# Minibinder design against a bacterial DUF328 domain protein

The target is a bacterial DUF328 domain protein.

Target sequence: MKILFSPSETKIAGGDELKFDKSSLIFPNLYEKRVLALHKFNDFLQNASFDELSKLFGLKKDEEVKYYSNDIFSKPLMKAILRYNGVAYEYLKYRSLDENAQSYIDENTLIFSNLYGSILAKNFIVDYKLKQGENLPDFVFDDFYKQNFSDELDKMLENEDIIDLRAGFYEKFYTIKKPFLTVKFLKNGKVVSHFAKAYRGILLRELAINKVQTIDEFYNLNIKKLKINKIIQKKLRNEIIFDIFE

Starting binder sequence: MTEEEAEEAIRRVDAEKAGYRDAIHALIKANGSLAVQLELLDVLRVVYVELRAQRDELERRLKAAREARRR

The predicted pose of the binder on its target:
């Protein structure tokens, strides 16, 4: 089973002084394409105006903009699942999981970074900032990663059950080419963004604790405060509508 | 370091940075062996980052010299 997941704009600082190389990310045969994208990004960081960087990062404070404009190739590395700390990651509580549940997440979770493209949860990344939806003047990240990485993703996912927990923006980076499961969360009949992020983290946590390997095993999960309302099938997409209840 | 010496050093660093920047931009857009392209980019990047740091230090020295003169 593979779980597709979103990155986070918020991240923890720090990491280890490790060498970034072909082993740092999945798809070592695509390493050079990733590094080219990183060089394009880093070149912009070194040469852009404060206003351009402020927009690219979605940040206004001088010290923050300066920190994120530093050479990314000189920054320490950290496992992506530990690096990201947004709402979904806060509710995932990866650090509180036992070793077996952590290993499940590490090996089966694909995070779709706007900067790095598709990575495993265990892959090593820097503390970067790239506001969702931002691009470089002559480089569109989602187009680049969709064009260059889709074939390797199709091969990886060929014999896997797929649960897509990505936010909609990250669908631009890869279109799934086989039947897959996705989710929507309703509170009192309405979509609530905060609960959607929180419950994506909770779902990944439950998948890991229960070592879910198939869609049938997923349907048999009893997740606290969630009840299946209905399932909507459209082409390859099987969307489970969950009701959040007391 | 005098104010004039700092200003001249900054002009010299800015000229070198522009040369390395232009080379990096050309390599990013080049059609060729990606492996060779990335090796050259990494070398040029290291030099460019060092020149940026030198420029920042010179700018700090120039600001300090100007403030000291006004006193």
């Amino acid at each position: 089973m593979k779980i597709l997941f979103s990155p986070s704009e918020t991240k923890i600082a720090g990491g280890d002084e490790l060498k970034f190389d072909k082993s740092s990310l999945i798809f070592p045969n695509l390493y050079e394409k990733r590094v080219l994208a990183l060089h394009k990004f880093n070149d912009f960081l070194q040469n852009a105006s404060f206003d351009e960087l402020s927009k690219l990062f979605g940040l206004k404070k001088d010290e923050e903009v300066k920190y994120y404009s530093n050479d990314i190739f000189s920054k320490p590395l950290m496992k992506a699942i530990l690096r990201y700390n947004g709402v979904a990651y806060e509710y995932l509580k990866y650090r509180s999981l036992d070793e077996n549940a952590q290993s499940y997440i590490d090996e089966n979770t694909l995070i779709f970074s706007n900067l790095y493209g598709s990575i495993l949860a265990k892959n090593f990344i820097v503390d970067y900032k790239l506001k969702q939806g931002e691009n470089l003047p002559d480089f569109v990240f989602d187009d680049f990663y969709k064009q260059n990485f889709s074939d390797e993703l199709d091969k990886m996912l060929e014999n896997e059950d797929i649960i897509d927990l990505r936010a909609g923006f990250y669908e631009k980076f890869y279109t799934i080419k086989k039947p897959f499961l996705t989710v929507k969360f309703l509170k009192n009949g309405k979509v609530v963004s905060h609960f959607a992020k929180a419950y994506r983290g909770i779902l990944l946590r439950e998948l890991a604790i229960n070592k879910v390997q198939t869609i049938d095993e997923f349907y048999n999960l009893n997740i606290k405060k969630l009840k299946i309302n209905k399932i909507i099938q459209k082409k390859l997409r099987n969307e489970i509508i969950f009701d959040i209840f007391e | 370091m005098t104010e004039e010496e700092a200003e001249e050093a900054i002009r010299r660093v800015d000229a070198e940075k522009a040369g390395y920047r232009d080379a990096i931009h050309a390599l990013i857009k080049a059609n060729g062996s990606l492996a060779v392209q990335l090796e050259l980019l990494d070398v040029l990047r290291v030099v460019y980052v060092e020149l940026r740091a030198q420029r920042d230090e010179l700018e700090r020295r120039l600001k300090a010299a100007r403030e000291a003169r006004r006193r």

All structures and binding effects here are computed predictions, not experimental measurements.

## Trial 1: Leu38 to Gly, Tyr48 to Gln, Arg52 to Glu

All three replacements lie in the binder's second helix. Leu38 rests against target Glu32, Val35 and Leu36, Tyr48 meets target Gln46 and Asn47, and Arg52 hydrogen-bonds to target Gln46 and Ser69.

For this binder, predicted association is disfavored relative to the incumbent, the best design so far and here the starting one. No reliable placement emerges. Losing a nonpolar side chain or reversing a charge could each hurt, but the effects cannot be separated.

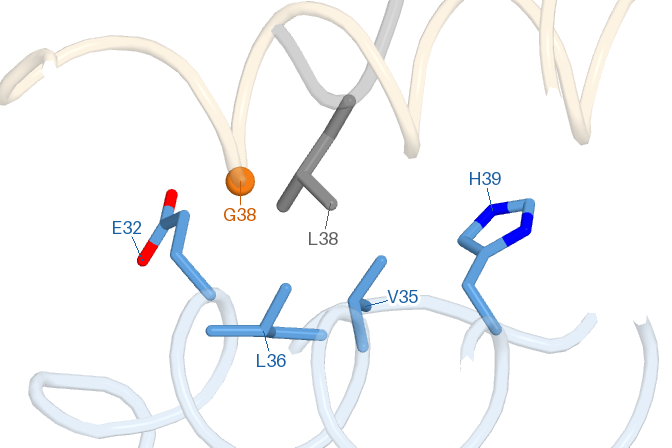
Leu38 to Gly beside target Glu32, Val35, Leu36 and His39, with the old side chain gray, the new residue orange and target residues blue. Each close-up shows one of several predicted models, with close polar atoms joined by dashes; the text goes by what most predictions agree on, which may be fewer bonds.

## Trial 2: Leu38 to Gln

Binder Leu38, which covers target Glu32, Val35 and Leu36, is now replaced alone.

The result is a far weaker predicted hit than the incumbent, with no dependable binding arrangement. Glutamine is close to leucine in size, so its polar amide is the likely problem beside the target's valine and leucine.

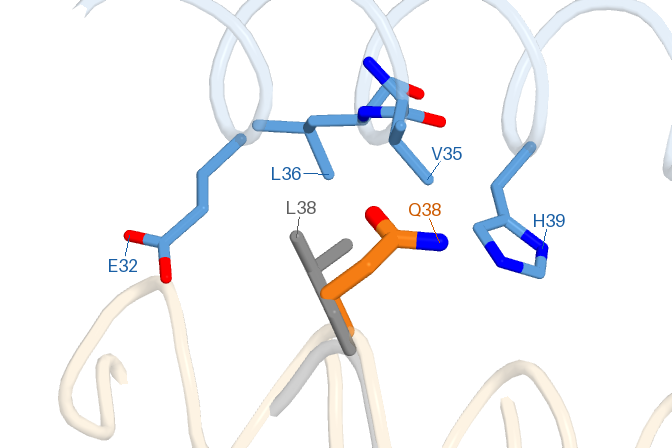
Leu38 to Gln, overlaid on the incumbent's pose near target Glu32, Val35, Leu36 and His39.

## Trial 3: Ala35 to Gln, Tyr48 to Trp, Val49 to Trp

On the binder, Ala35 grazes target Glu32, Tyr48 contacts target Gln46 and Asn47, and Val49 leans on target Asp71.

With these replacements, engagement will likely be severely impaired. The model cannot place the binder with confidence. Adjacent tryptophans may crowd this polar surface, though no replacement is tested alone.

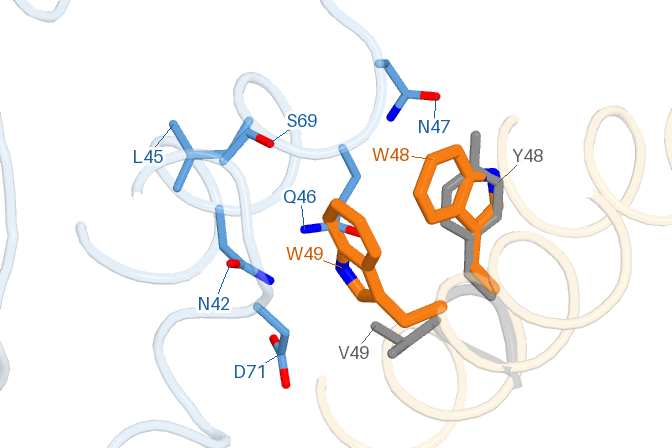
Tyr48 to Trp and Val49 to Trp, overlaid on the incumbent's pose near target Gln46, Asn47 and Asp71.

## Trial 4: Ile24 to Thr, Lys29 to Phe, Ala35 to Val

In the binder's first helix, Ile24 brushes target Asp43 and Lys29 has no lasting target contact. Ala35, in the second, just reaches target Glu32.

Predicted association is strongly disfavored relative to the incumbent, and the binder's position becomes uncertain. The marginal contacts of the old residues do not explain so large a loss.

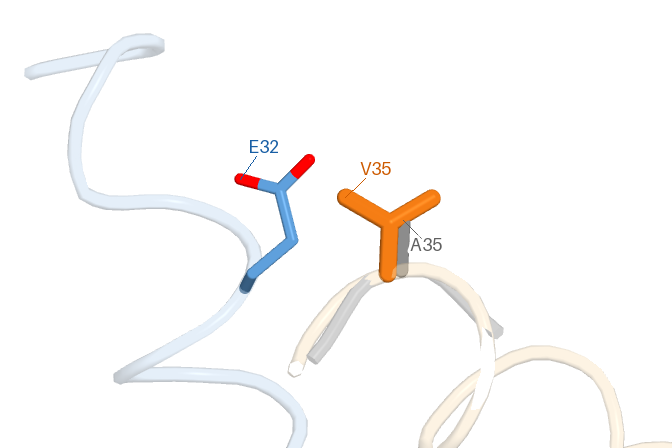
Ala35 to Val beside target Glu32.

## Trial 5: Arg21 to Ser, Leu34 to Met, Tyr48 to Asp

Binder Arg21 lies against target Asn47, Leu34 against target Glu32, Lys33 and Leu36, and Tyr48 against target Gln46 and Asn47.

This binder is a much weaker predicted hit than the incumbent and has no well-defined pose. Serine and aspartate may be too short to reach the old partners, but the methionine could also contribute.

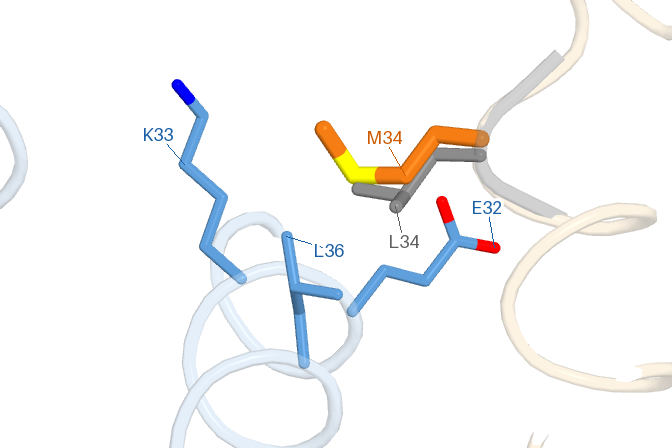
Leu34 to Met, overlaid on the incumbent's pose near target Glu32, Lys33 and Leu36.

## Trial 6: Tyr48 to Gln

Binder Tyr48 sits against target Gln46 and hydrogen-bonds to target Asn47.

If the binder takes on glutamine here, engagement will likely be greatly enhanced, and this design becomes the incumbent. Gln48 keeps the Gln46 contact, without the Asn47 bond in this model. Elsewhere, binder Lys17 bonds to the backbone of target Gln46, Arg21 forms a salt bridge with target Asp43, and Arg45 meets target His39. Binder Ile28 leaves target Lys40 and Asp43, and Arg52 lies less closely against Gln46.

A slimmer, flexible amide may suit this polar patch and let both helices settle differently. The same replacement appears in trial 1, where its companions probably mask the benefit.

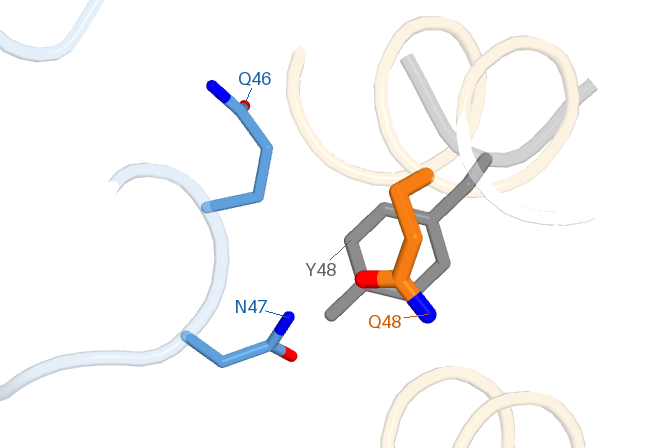
Tyr48 to Gln beside target Gln46 and Asn47.

## Trial 7: Leu38 to Phe

In the incumbent, which now carries Gln48, Leu38 still covers target Glu32, Val35 and Leu36.

With phenylalanine, predicted association is disfavored relative to the incumbent. The ring reaches the same residues, and the binder's first helix gains contacts with target His39, Asp43 and Asn47. However, binder Leu34 leaves target Lys33 and Leu36, and Arg52 loses a hydrogen bond to target Asn70. The bulkier ring probably nudges the second helix out of place.

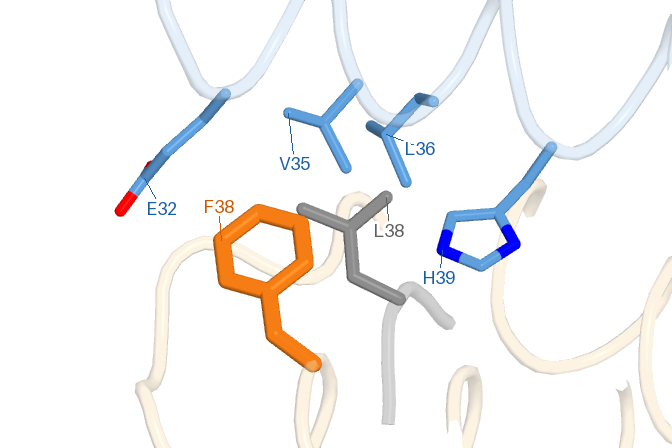
Leu38 to Phe beside target Glu32, Val35, Leu36 and His39.

## Trial 8: Arg21 to Asn

Binder Arg21, in the first helix, touches target Asn47 and forms a salt bridge with target Asp43.

The asparagine variant is a weaker predicted hit than the incumbent. Asn21 hydrogen-bonds to Asn47 but no longer reaches Asp43, and binder Arg52 loses its bond to target Asn70. Gains elsewhere, including a bond from binder Gln48 to Asp43, apparently do not compensate. Position 21 may need to engage Asp43 directly.

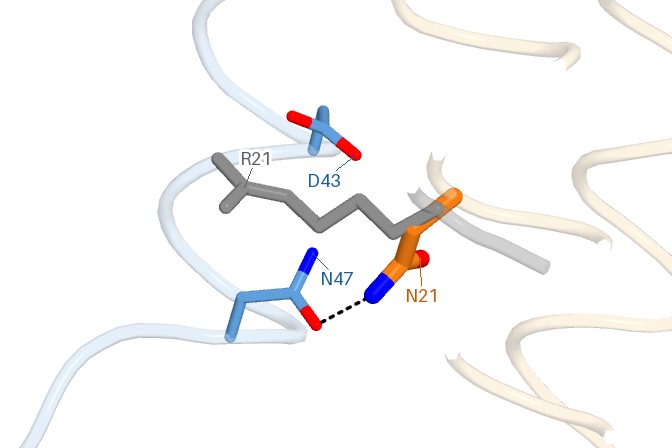
Arg21 to Asn beside target Asp43 and Asn47.

## Trial 9: Arg52 to Asp

Binder Arg52 hydrogen-bonds to target Gln46, Ser69 and Asn70, and to the backbone of target Lys66 and Ser69.

With aspartate, engagement will likely be sharply impaired. The binder adopts a different pose, in which Asp52 only grazes target Lys22. A short, negative side chain cannot donate arginine's hydrogen bonds, which probably anchor this end of the helix.

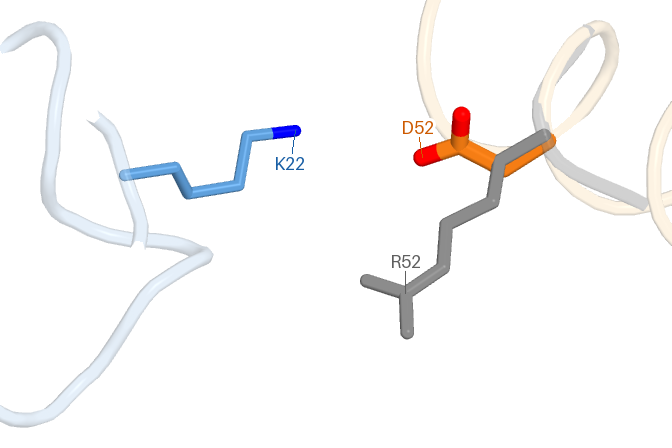
Arg52 to Asp near target Lys22, with the incumbent overlaid on the variant's pose.

## Trial 10: His25 to Pro, Leu41 to Ser, Arg52 to Gln

Binder His25 hydrogen-bonds to target Asp43, Leu41 rests on target His39, and Arg52 holds its network around target Ser69.

Predicted association is heavily disfavored relative to the incumbent, with no trustworthy pose. Any of the three could be responsible: proline disrupts helices, serine offers little packing surface, and glutamine has less reach and fewer donors than arginine.

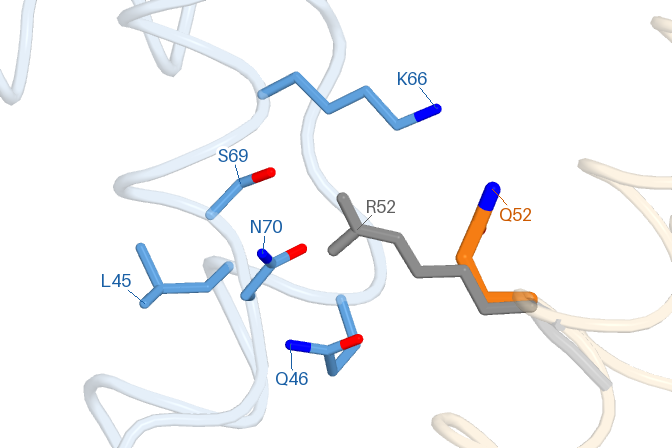
Arg52 to Gln, overlaid on the incumbent's pose near target Gln46, Lys66, Ser69 and Asn70.

## Trial 11: Arg21 to His, Leu41 to Tyr, Arg61 to Gln

Binder Arg21 engages target Asp43 and Asn47, Leu41 touches target His39, and Arg61, farther along the second helix, has no persistent target contact.

This binder is a stronger predicted hit and becomes the incumbent, carrying all three replacements forward. His21 hydrogen-bonds to Asp43 and stays against Asn47, Tyr41 spans target Leu36 and His39, and Gln61 remains off the interface. Binder Arg45 leaves His39, and a salt bridge between binder Asp56 and target Lys66 disappears.

The tyrosine's broader coverage may help while histidine preserves the link to Asp43, but no single replacement can be credited.

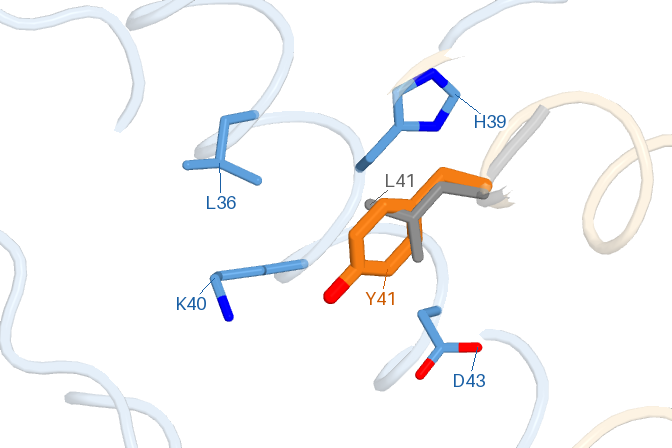
Leu41 to Tyr beside target Leu36, His39, Lys40 and Asp43.

## Trial 12: Leu38 to Ile

Binder Leu38 again starts out against target Glu32, Val35 and Leu36.

With isoleucine, engagement will likely be preserved, and the incumbent stays. Ile38 keeps Glu32 and Val35 but misses Leu36. Binder Asp42 moves against target His39, while His21 loses its packing with target Asn47. Matching leucine's size and nonpolar character seems sufficient, and glutamine and phenylalanine each match only one.

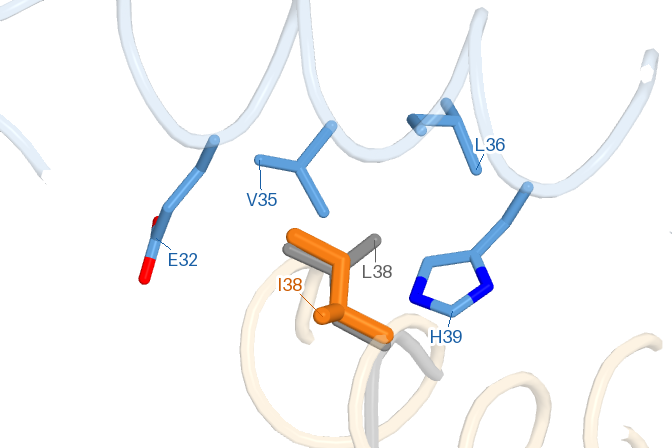
Leu38 to Ile beside target Glu32, Val35, Leu36 and His39.

## Trial 13: Asp42 to Glu

Binder Asp42, in the second helix, makes only glancing contact with target His39.

Predicted association is on par with the incumbent, which is retained. Glu42 touches His39 just as lightly, so a longer side chain with the same charge appears to add nothing.

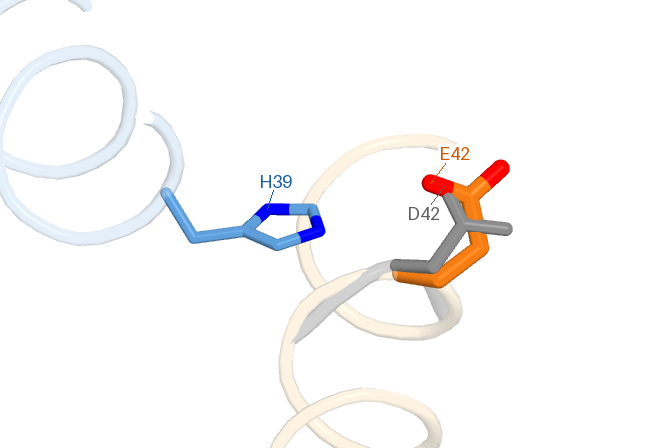
Asp42 to Glu beside target His39.

## Trial 14: Leu38 to Phe, Tyr41 to Thr, Asp42 to Leu

Binder Leu38 and Tyr41 together cover target Glu32, Val35, Leu36 and His39, with Asp42 at the edge of His39.

The variant is a far weaker predicted hit than the incumbent, and its placement is unresolved. Phe38 is already unfavorable alone in trial 7, and shrinking Tyr41 may compound this. The role of Leu42 is unknown.

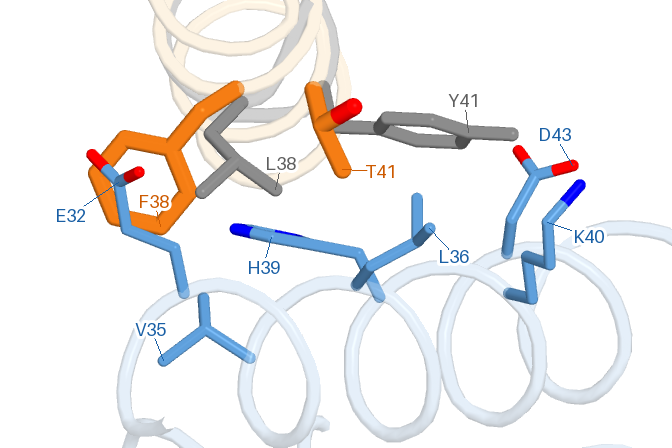
Leu38 to Phe and Tyr41 to Thr, overlaid on the incumbent's pose near target Glu32, Val35, Leu36 and His39.

## Trial 15: Ala35 to Leu, Tyr41 to Ser, Arg45 to His

Binder Ala35 skims target Glu32, and Tyr41 covers target Leu36 and His39. Arg45 lies against target Phe73 and forms a salt bridge with target Asp71.

With these replacements, engagement will likely be greatly impaired, and no convincing pose is found. Serine cannot supply the ring's surface, and the shorter, mostly neutral histidine probably forfeits the salt bridge, though the effects are not isolated.

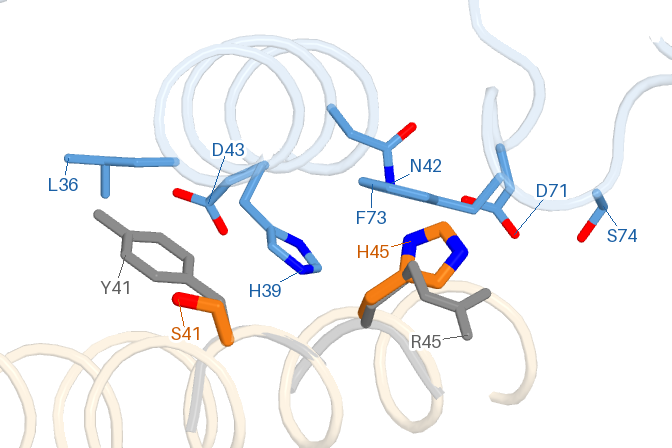
Tyr41 to Ser and Arg45 to His, overlaid on the incumbent's pose near target Leu36, His39, Asp71 and Phe73.

## The final design

The best design comes from trial 11 and combines Arg21 to His, Leu41 to Tyr, Tyr48 to Gln and Arg61 to Gln. Its predicted binding is far better than the starting binder's, and its interface is modelled with confidence.

Final binder sequence: MTEEEAEEAIRRVDAEKAGYHDAIHALIKANGSLAVQLELYDVLRVVQVELRAQRDELERQLKAAREARRR

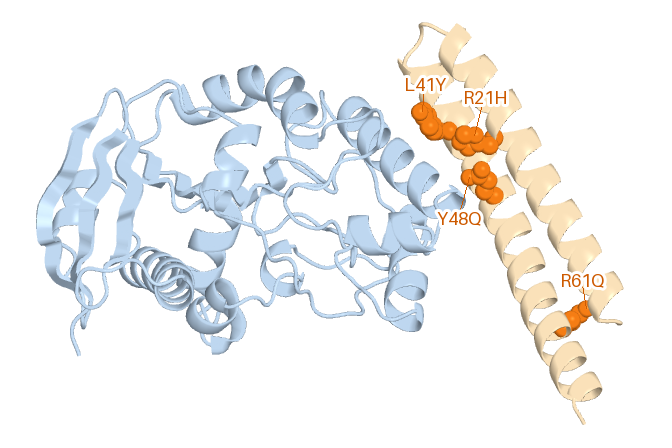
The final complex, with the target pale blue, the binder pale orange and side chains that differ from the start as orange spheres.

## What this target wants from a binder

The predictions favor nonpolar coverage of the target helix from Glu32 to His39, supplied by binder Leu34, Leu38 and Tyr41. Position 38 does best with a medium-sized aliphatic side chain, leucine or isoleucine.

Farther along, they favor hydrogen bonding. Binder His21 and His25 engage target Asp43, and Lys17 reaches the backbone of target Gln46. Glutamine at binder position 48 gives the clearest isolated gain, and in the final model it touches Gln46 and bonds to target Asn47. At the target's loop, binder Arg45 pairs with Asp71 and lies against Phe73, Val49 meets Asp71, and Arg52 donates hydrogen bonds around Ser69. Binder position 42 accepts either acidic residue.

Single replacements argue against glutamine or phenylalanine at binder position 38, asparagine at 21 and aspartate at 52. Small polar residues at 41, larger residues at 35, histidine at 45, proline at 25 and tryptophans at 48 and 49 appear only in unfavorable combinations, so the predicted case against them is less certain.